An asparagine in a loop of the target, an NTP pyrophosphohydrolase MazG-like domain-containing protein, sat ringed by hydrogen bonds from the heavy chain of an antibody Fv. Beside it, the light chain laid aromatic side chains along a helix. All structures and outcomes here came from computation, and experiments might show different effects on binding.

Target: MTELTRKIEVWAIDRNLHNADSKAQISKLTEEIGELASGVNKGNKDVIKDSIGDAYVVLTILAMQQKVDVRDCIDMAYQEIKGRTGRIVNGIYVKESDLK

Starting design: VH: QVQLQESGPGLVKPSQTLSLTCSFSGFSLATDRVSVGWIRQPSGKGLEWLAYISPSDNTYYNPSLKSRLTISKDTSKNQVSLKITSVTAADTAVYFCARDYGPFFEYWGQGTLVTVSS VL: DIQMTQSTSSLSASVGDRVTITCRASQRIQYFLAWYQQKPGKAVKLLIYYTDYLMSGVPSRFSGSGSGTDYTLTISSLQQEDFATYFCQQAYNGLRTFGQGTKLEIK

Backbone model:
Amino acid sequence: MTELTRKIEVWAIDRNLHNADSKAQISKLTEEIGELASGVNKGNKDVIKDSIGDAYVVLTILAMQQKVDVRDCIDMAYQEIKGRTGRIVNGIYVKESDLK
Amino acid sequence: QVQLQESGPGLVKPSQTLSLTCSFSGFSLATDRVSVGWIRQPSGKGLEWLAYISPSDNTYYNPSLKSRLTISKDTSKNQVSLKITSVTAADTAVYFCARDYGPFFEYWGQGTLVTVSS
Amino acid sequence: DIQMTQSTSSLSASVGDRVTITCRASQRIQYFLAWYQQKPGKAVKLLIYYTDYLMSGVPSRFSGSGSGTDYTLTISSLQQEDFATYFCQQAYNGLRTFGQGTKLEIK
Repeated sequence: MTELTRKIEVWAIDRNLHNADSKAQISKLTEEIGELASGVNKGNKDVIKDSIGDAYVVLTILAMQQKVDVRDCIDMAYQEIKGRTGRIVNGIYVKESDLK
Repeated sequence: QVQLQESGPGLVKPSQTLSLTCSFSGFSLATDRVSVGWIRQPSGKGLEWLAYISPSDNTYYNPSLKSRLTISKDTSKNQVSLKITSVTAADTAVYFCARDYGPFFEYWGQGTLVTVSS
Repeated sequence: DIQMTQSTSSLSASVGDRVTITCRASQRIQYFLAWYQQKPGKAVKLLIYYTDYLMSGVPSRFSGSGSGTDYTLTISSLQQEDFATYFCQQAYNGLRTFGQGTKLEIK
């Protein structure tokens, strides 16, 4: 994970993508999420794998544009979820504060 | 060919504001998305990062100096400027501007010496 | 604040020597490290970024390594033009901090 993330970051720097507009990168993420949703709805595993990978690349570049490290973002997310309470609703984990 | 050139006053009296300008050739702030930073080096000492401005005009400063620093850009003049208020002898240094390579600096100017003295 | 320490301020060597310059961060910097070369009368040159990636045009005798807090620049066979001052620089969390520099001198 860390080595591939670093390779993606170097690839982006070499192409000046870390300086690109974050609004454009957000639009790209939305596109990749849409492709992922299509792949899931149609059961197309090749599209699912490609879209997950592409979304990770987009998120990594977006983090660079925002001057944050994507690895720190993931660590923060994990520290939050490891102590979270809640339950499964329709196959999705719903945290306690979102239950009514 | 990418070149950066610093311009400054040479001599500044204590308590005054130091103003520096970085001019560019080989790229355009209006059309090229680049970030520019300022670094200084006191005589015989190491390098100290001062400030950085992004293509979207977000500004970033060395926390120890932030209250005294202002970085700005003028795309019509193809220039980036730095101001340091309330200077003392500790601000005597060679001042460099540099263009980014990721979070690092690829192209540097030759530097301009600024001396703070009575 | 993250401090960068180059414990050796000056190093003497001969042409053909293998040279290692070290840099230590006060906390983990997750490979956000570059090496620069400074010579009098010349612009500062970025040699290596992201720990071990060489900038275009940098000779292959230069290499970088490290992880966590400990990073090194290695010159495998020193050439006449390599006598200079070398700085490391961290760029973690949007901050930039340079080491104090290591001057590489002819023996």

Binder residues carry the prefix H: or L: for the heavy or light chain, target residues have none, and numbering is sequential along each chain. The asparagine was Asn19, the helix ran from Thr2 to Asp14, and a charged stretch from Lys67 to Asp72 completed the site.

The first candidate combined H:Ser35→Ala and L:Tyr31→Arg. The serine, in CDR-H1, had hydrogen-bonded to Asn19, and the tyrosine, in CDR-L1, had rested against Thr2 and Arg6. Predicted affinity fell sharply, and no reliable complex emerged. Alanine lacks the hydroxyl for that bond, and an arginine might repel Arg6, so either could have been responsible.

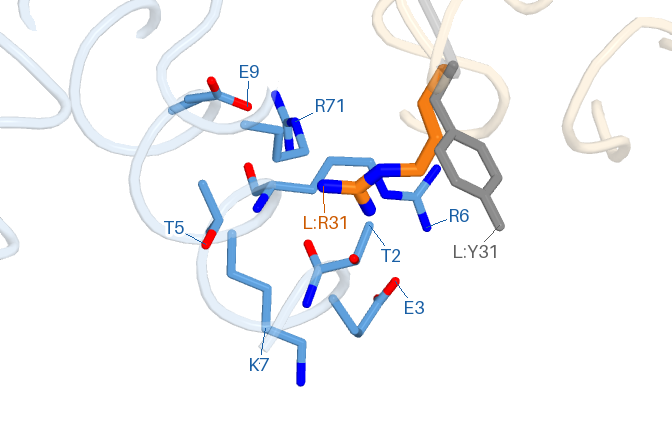
L:Tyr31→Arg laid onto the earlier pose near Thr2 and Arg6, with the old side chain gray, the new one orange and target residues blue. Here and below, any dashes link polar atoms that lie close in one sampled model; a bond that most other predictions lack is treated as absent in the text.

The next paired L:Tyr31→Phe, at that same helix contact, with L:Tyr92→Lys in CDR-L3, where the tyrosine had grazed Asp69 and Asp72. It came out ahead in the prediction and became the best design so far. L:Phe31 still lay against Arg6, while L:Lys92 met Asp69 and formed a salt bridge with Asp72. A positive charge plausibly suited this acidic patch, though neither mutation was tested alone.

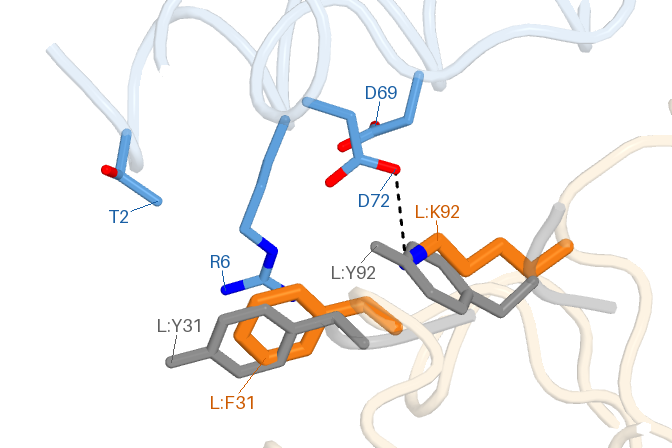
L:Tyr92→Lys and L:Tyr31→Phe with Thr2, Arg6, Asp69 and Asp72.

In CDR-L2, L:Asp52→Tyr and L:Tyr53→Arg replaced a salt bridge to Arg6 and a ring lying on Val10. This candidate came out far behind in the prediction, with no dependable pose. Removing a negative charge and adding a positive one near Arg6 probably spoiled the electrostatic match.

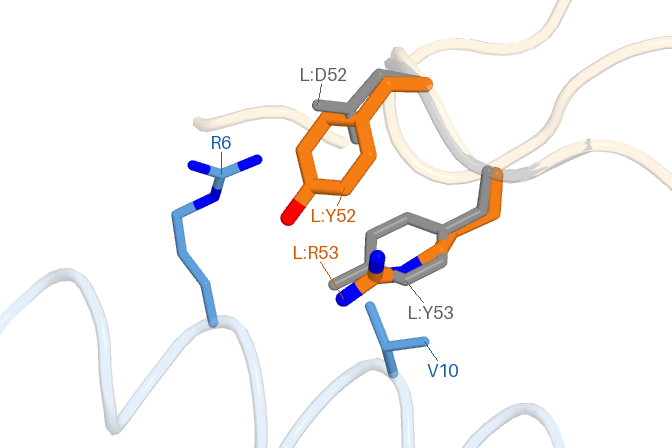
L:Asp52→Tyr and L:Tyr53→Arg overlaid on the earlier pose beside Arg6 and Val10.

H:Pro55→His changed a CDR-H2 residue touching Asn19, and L:Asn93→Tyr changed one brushing Lys67, Val68, Asp69 and Asp72. Predicted affinity fell steeply. The binder could not be placed with confidence, so crowding by the larger side chains was only a guess.

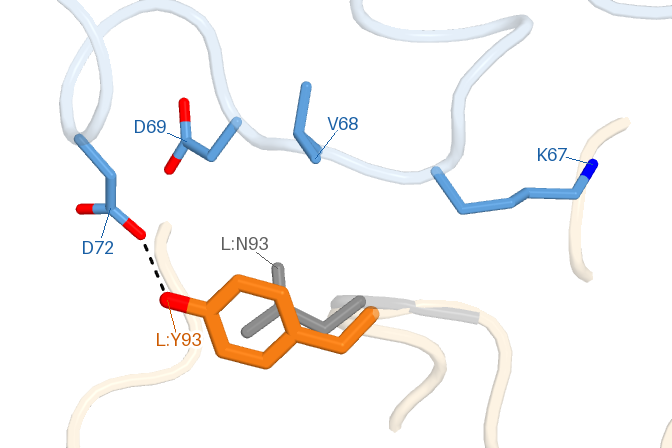
L:Asn93→Tyr near Lys67, Val68, Asp69 and Asp72.

H:Gly102→Glu altered a CDR-H3 residue whose backbone bonded to His18, while L:Phe31→Gln took the ring off Arg6. The prediction put the pair far behind and gave no trustworthy arrangement. Glycine may have let the loop approach closely, and glutamine would offer arginine no aromatic face.

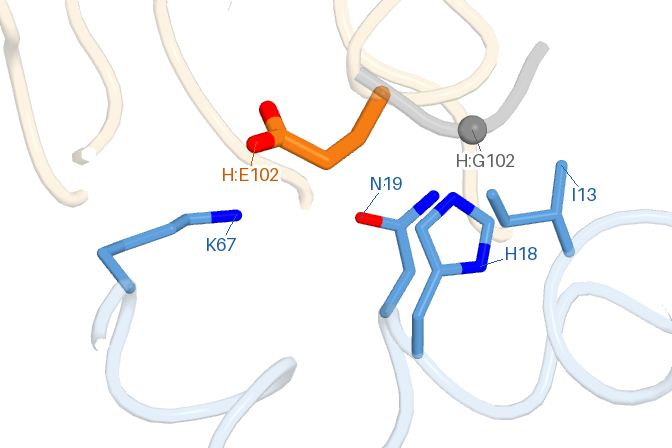
H:Gly102→Glu among Ile13, His18, Asn19 and Lys67.

H:Arg33→Ser came with H:Gly102→Val, at positions that had hydrogen-bonded to Asn16 and Asn19, and to His18, respectively. Predicted affinity fell a long way, leaving the pose uncertain. Serine was probably too short to reach the backbone of Asn19 as arginine had, and valine, like glutamate, may not have fitted in place of glycine.

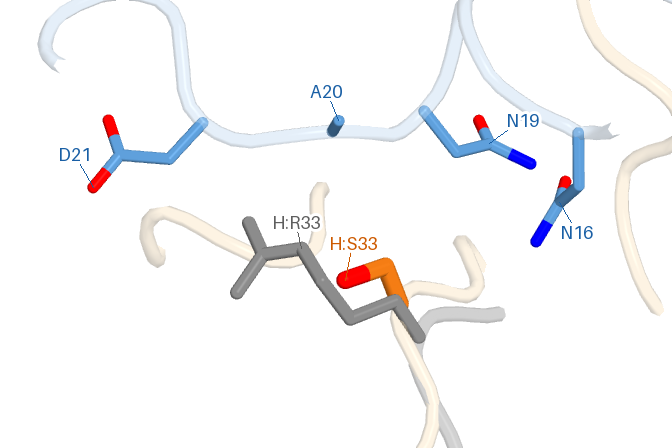
H:Arg33→Ser beside Asn16, Asn19, Ala20 and Asp21.

H:Pro103→Thr and L:Asp52→Gly changed a contact with Ile13 and the salt bridge to Arg6. The result was far behind in the prediction, without a credible complex. The lost charge was one likely cause, and both mutations could also have loosened their loops.

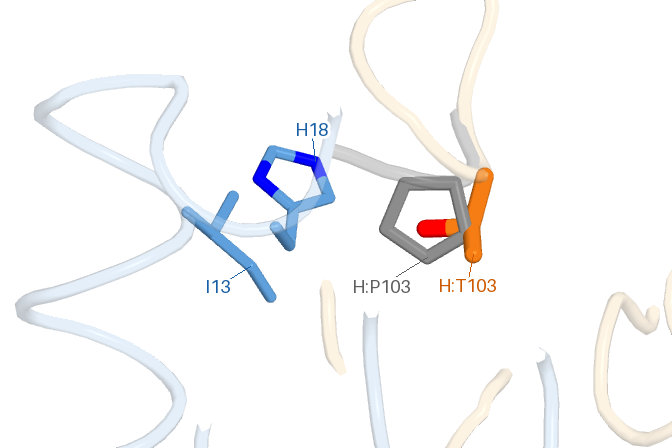
H:Pro103→Thr near Ile13 and His18.

L:Gln30→Ser shortened a side chain lying against Asp69 and Arg71, and L:Thr51→Ile changed one with no steady target contact. Predicted affinity rose, and both mutations were carried forward. L:Ser30 hydrogen-bonded to Asp69, L:Ile51 grazed Arg6, and L:Phe31 now also reached Thr2 and Arg71, although some contacts with Ile13 and Asp14 were lost. The smaller serine may have let CDR-L1 settle closer, but its share could not be separated from the isoleucine's.

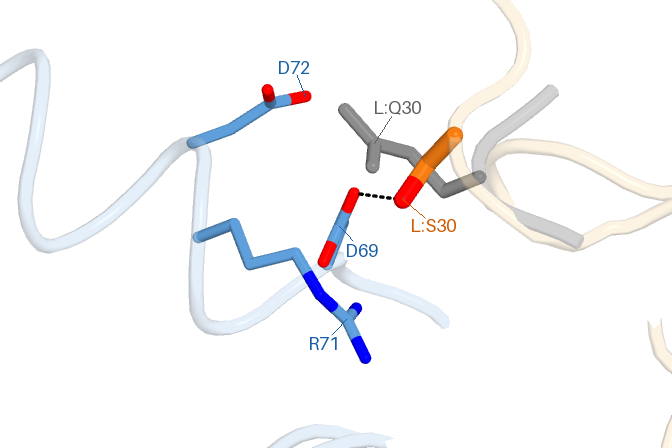
L:Gln30→Ser with Asp69, Arg71 and Asp72.

H:Tyr52→Arg, H:Tyr101→Trp and L:Tyr50→Val replaced tyrosines that had touched, respectively, Lys67, Ile13, and the helix face from Arg6 to Ile13. A large fall in predicted affinity followed, with no reliable pose. Valine would cover less of the helix, arginine might repel Lys67, and tryptophan might have been too bulky.

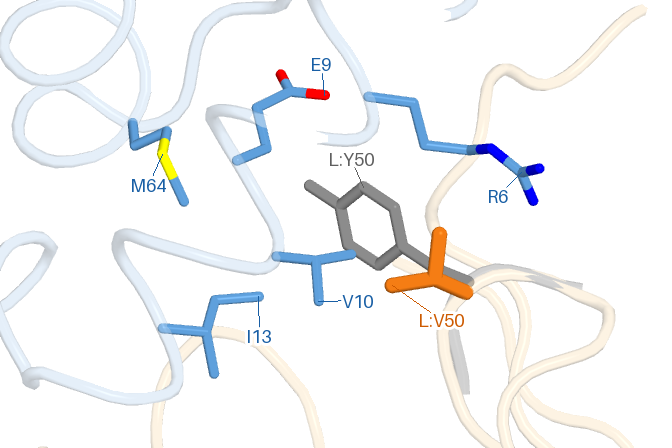
L:Tyr50→Val superimposed on the earlier pose by Arg6, Glu9, Val10 and Ile13.

L:Asp52→Met and L:Tyr53→Phe revisited the partner of Arg6 and the ring against Arg6 and Val10. The candidate landed far behind in the prediction, its placement unresolved. Every replacement of L:Asp52 had removed the charge and fared badly, which pointed to the salt bridge, though each had come with another mutation.

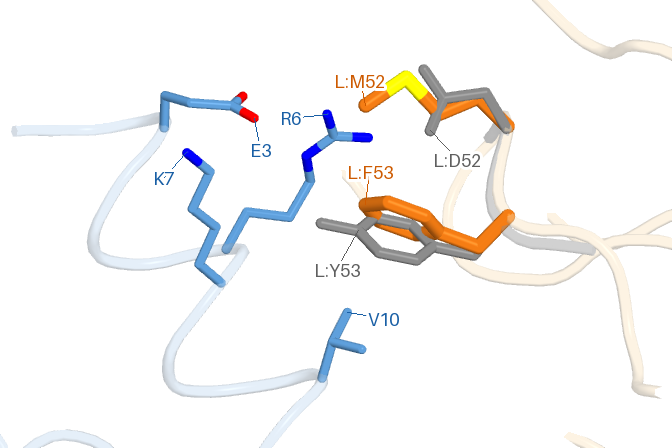
L:Asp52→Met and L:Tyr53→Phe laid onto the earlier pose near Arg6 and Val10.

H:Tyr52→Trp enlarged a ring on Lys67, and L:Arg28→Met changed a residue without lasting target contact. Predicted affinity stayed about level, and neither was kept. Tryptophan still lay against Lys67 and methionine found no partner, suggesting that either ring could serve at H:52.

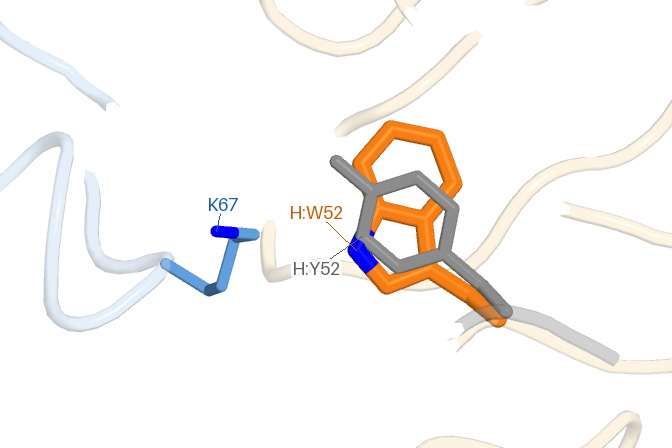
H:Tyr52→Trp beside Lys67.

L:Tyr49→Arg changed a framework residue resting on Val10, alongside L:Ile51→Leu at a faint contact with Arg6. Predicted affinity fell heavily. The arginine formed a salt bridge with Asp14, while leucine made no steady contact. An exposed ion pair may have been poor compensation for aromatic cover over Val10.

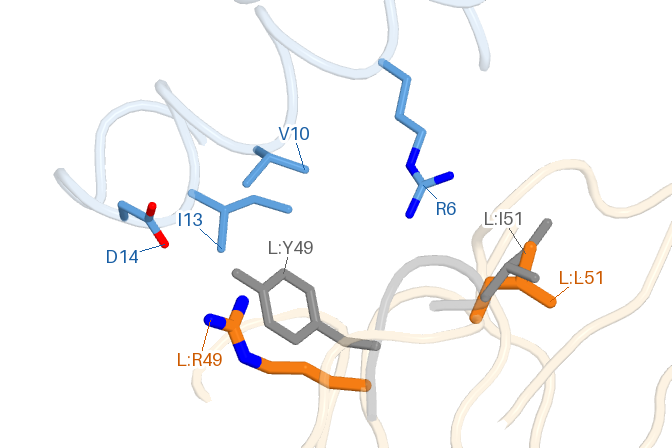
L:Tyr49→Arg and L:Ile51→Leu with Arg6, Val10, Ile13 and Asp14.

Another candidate joined L:Arg28→Tyr, at a position with no steady contact, to L:Phe32→Trp and L:Tyr53→His, where the old rings had met Asp69 and the Arg6 and Val10 surface, respectively. It came out far behind in the prediction. With no dependable structure, there were no contacts to explain why.

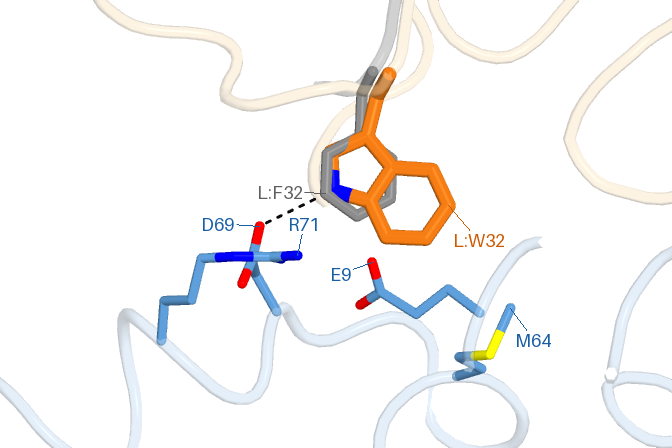
L:Phe32→Trp among Glu9, Met64, Asp69 and Arg71.

H:Ser35→Tyr and H:Tyr52→Gln replaced a hydrogen bond to Asn19 and a ring against Lys67. Predicted affinity fell greatly. H:Tyr35 touched both target residues but lacked the bond, H:Gln52 made no lasting contact, and H:Pro55 and H:Tyr60 lost touch with Asn19 and Lys67. The bulky tyrosine may have pushed CDR-H2 away.

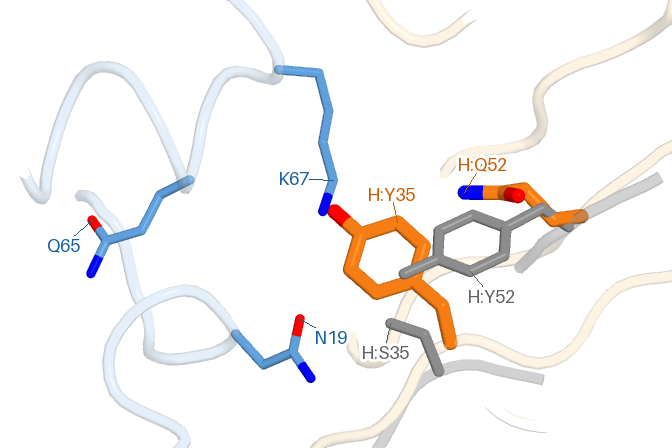
H:Ser35→Tyr and H:Tyr52→Gln near Asn19, Gln65 and Lys67.

L:Ser30→Gln and L:Phe32→Tyr changed the residues that had hydrogen-bonded to Asp69 and leaned against it. The prediction was roughly a tie, so the best design so far stood. L:Tyr32 now bonded to Asp69, L:Gln30 only skimmed the patch, and L:Lys92 lost a salt bridge to Asp69. The gain and the losses may have cancelled.

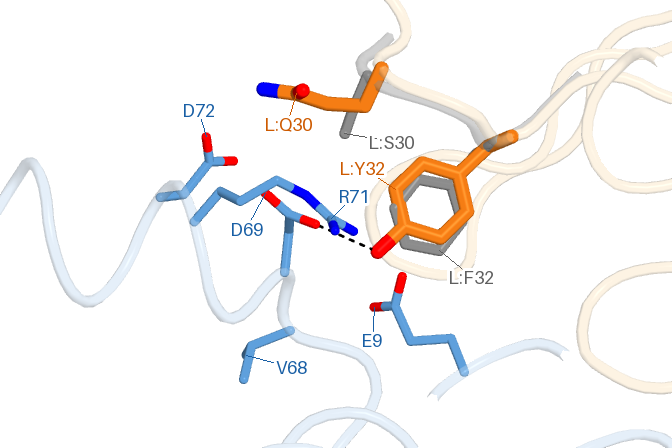
L:Ser30→Gln and L:Phe32→Tyr with Asp69, Arg71 and Asp72.

H:Ser35→Tyr, at the bond to Asn19, was then paired with L:Phe31→Val, where the ring had spanned Thr2, Arg6 and Arg71. This put the candidate far behind in the prediction, with no convincing pose. Valine probably could not bridge that span, and tyrosine may again have crowded Asn19.

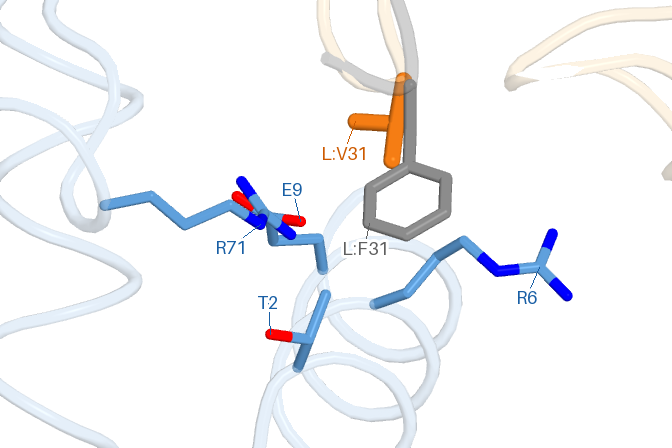
L:Phe31→Val among Thr2, Arg6, Glu9 and Arg71.

H:Ser35→Arg, H:Tyr101→Phe and L:Phe32→Leu altered contacts with Asn19, Ile13 and Asp69, respectively. Predicted affinity fell sharply, and the binding geometry was unclear. The cause was not isolated, but poor results with alanine, tyrosine and arginine alike suggested that H:35 needed both small size and a hydroxyl.

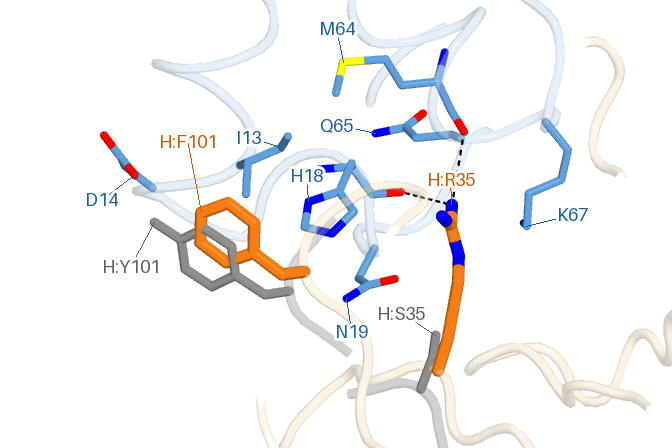
H:Ser35→Arg and H:Tyr101→Phe near Ile13, Asp14, His18 and Asn19.

L:Phe31→Trp, L:Phe32→Tyr and L:Gly94→Asp changed the ring on Thr2, Arg6 and Arg71, the ring on Asp69, and a glycine that just reached Lys67. Predicted affinity rose, and all three were kept. L:Trp31 retained the old contacts, added Thr5 and hydrogen-bonded to Glu9. L:Tyr32 bonded to Asp69 as L:Ser30 and L:Lys92 lost their bonds to it, and L:Asp94 lay against Lys67. Elsewhere, H:Tyr101 and L:Tyr49 bonded to Asp14, and L:Tyr50 to Glu9. The broad indole and an acid near lysine both plausibly helped, but the gain belonged to the set.

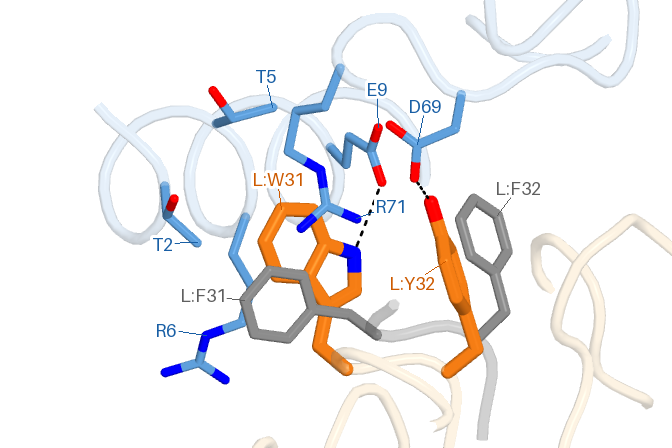
L:Phe31→Trp and L:Phe32→Tyr with Thr2, Thr5, Arg6, Glu9, Asp69 and Arg71.

That candidate was the best overall, far ahead of the start in the prediction. Its heavy chain was unchanged, and it carried L:Gln30→Ser, L:Tyr31→Trp, L:Phe32→Tyr, L:Thr51→Ile, L:Tyr92→Lys and L:Gly94→Asp.

Final design: VH: QVQLQESGPGLVKPSQTLSLTCSFSGFSLATDRVSVGWIRQPSGKGLEWLAYISPSDNTYYNPSLKSRLTISKDTSKNQVSLKITSVTAADTAVYFCARDYGPFFEYWGQGTLVTVSS VL: DIQMTQSTSSLSASVGDRVTITCRASQRISWYLAWYQQKPGKAVKLLIYYIDYLMSGVPSRFSGSGSGTDYTLTISSLQQEDFATYFCQQAKNDLRTFGQGTKLEIK

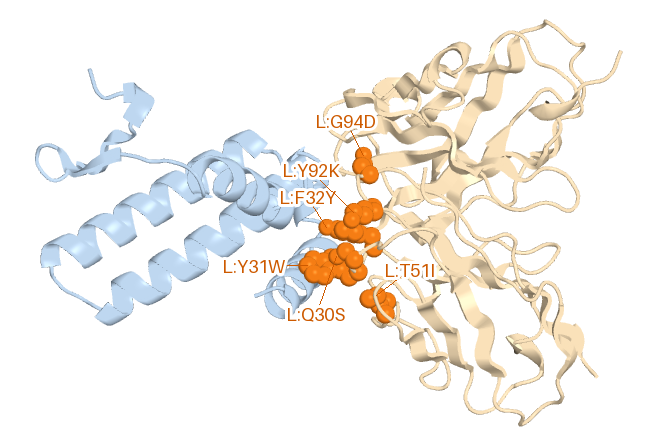
The final complex, with the target pale blue, the binder pale orange and side chains that differ from the start as orange spheres.

The predictions favored a binder that preserved the hydrogen bonds around Asn16, His18 and Asn19 through H:Arg33, a small hydroxyl at H:Ser35, H:Asp100 and the backbone of H:Gly102. Along the helix they favored aromatic cover from L:Tyr49, L:Tyr50, L:Tyr53 and H:Tyr101, an acid at L:52 facing Arg6, and a broad ring at L:31 able to donate a hydrogen bond to Glu9. The charged stretch was best met by a hydrogen-bond donor for Asp69 at L:30 or L:32, and by rings at H:52 and H:60, with L:Asp94, around Lys67.

They disfavored candidates that put positive charge near Arg6, stripped rings from the helix face, or added bulk beside His18 and Asn19. Because every candidate carried several mutations, these preferences for single positions remained inferences.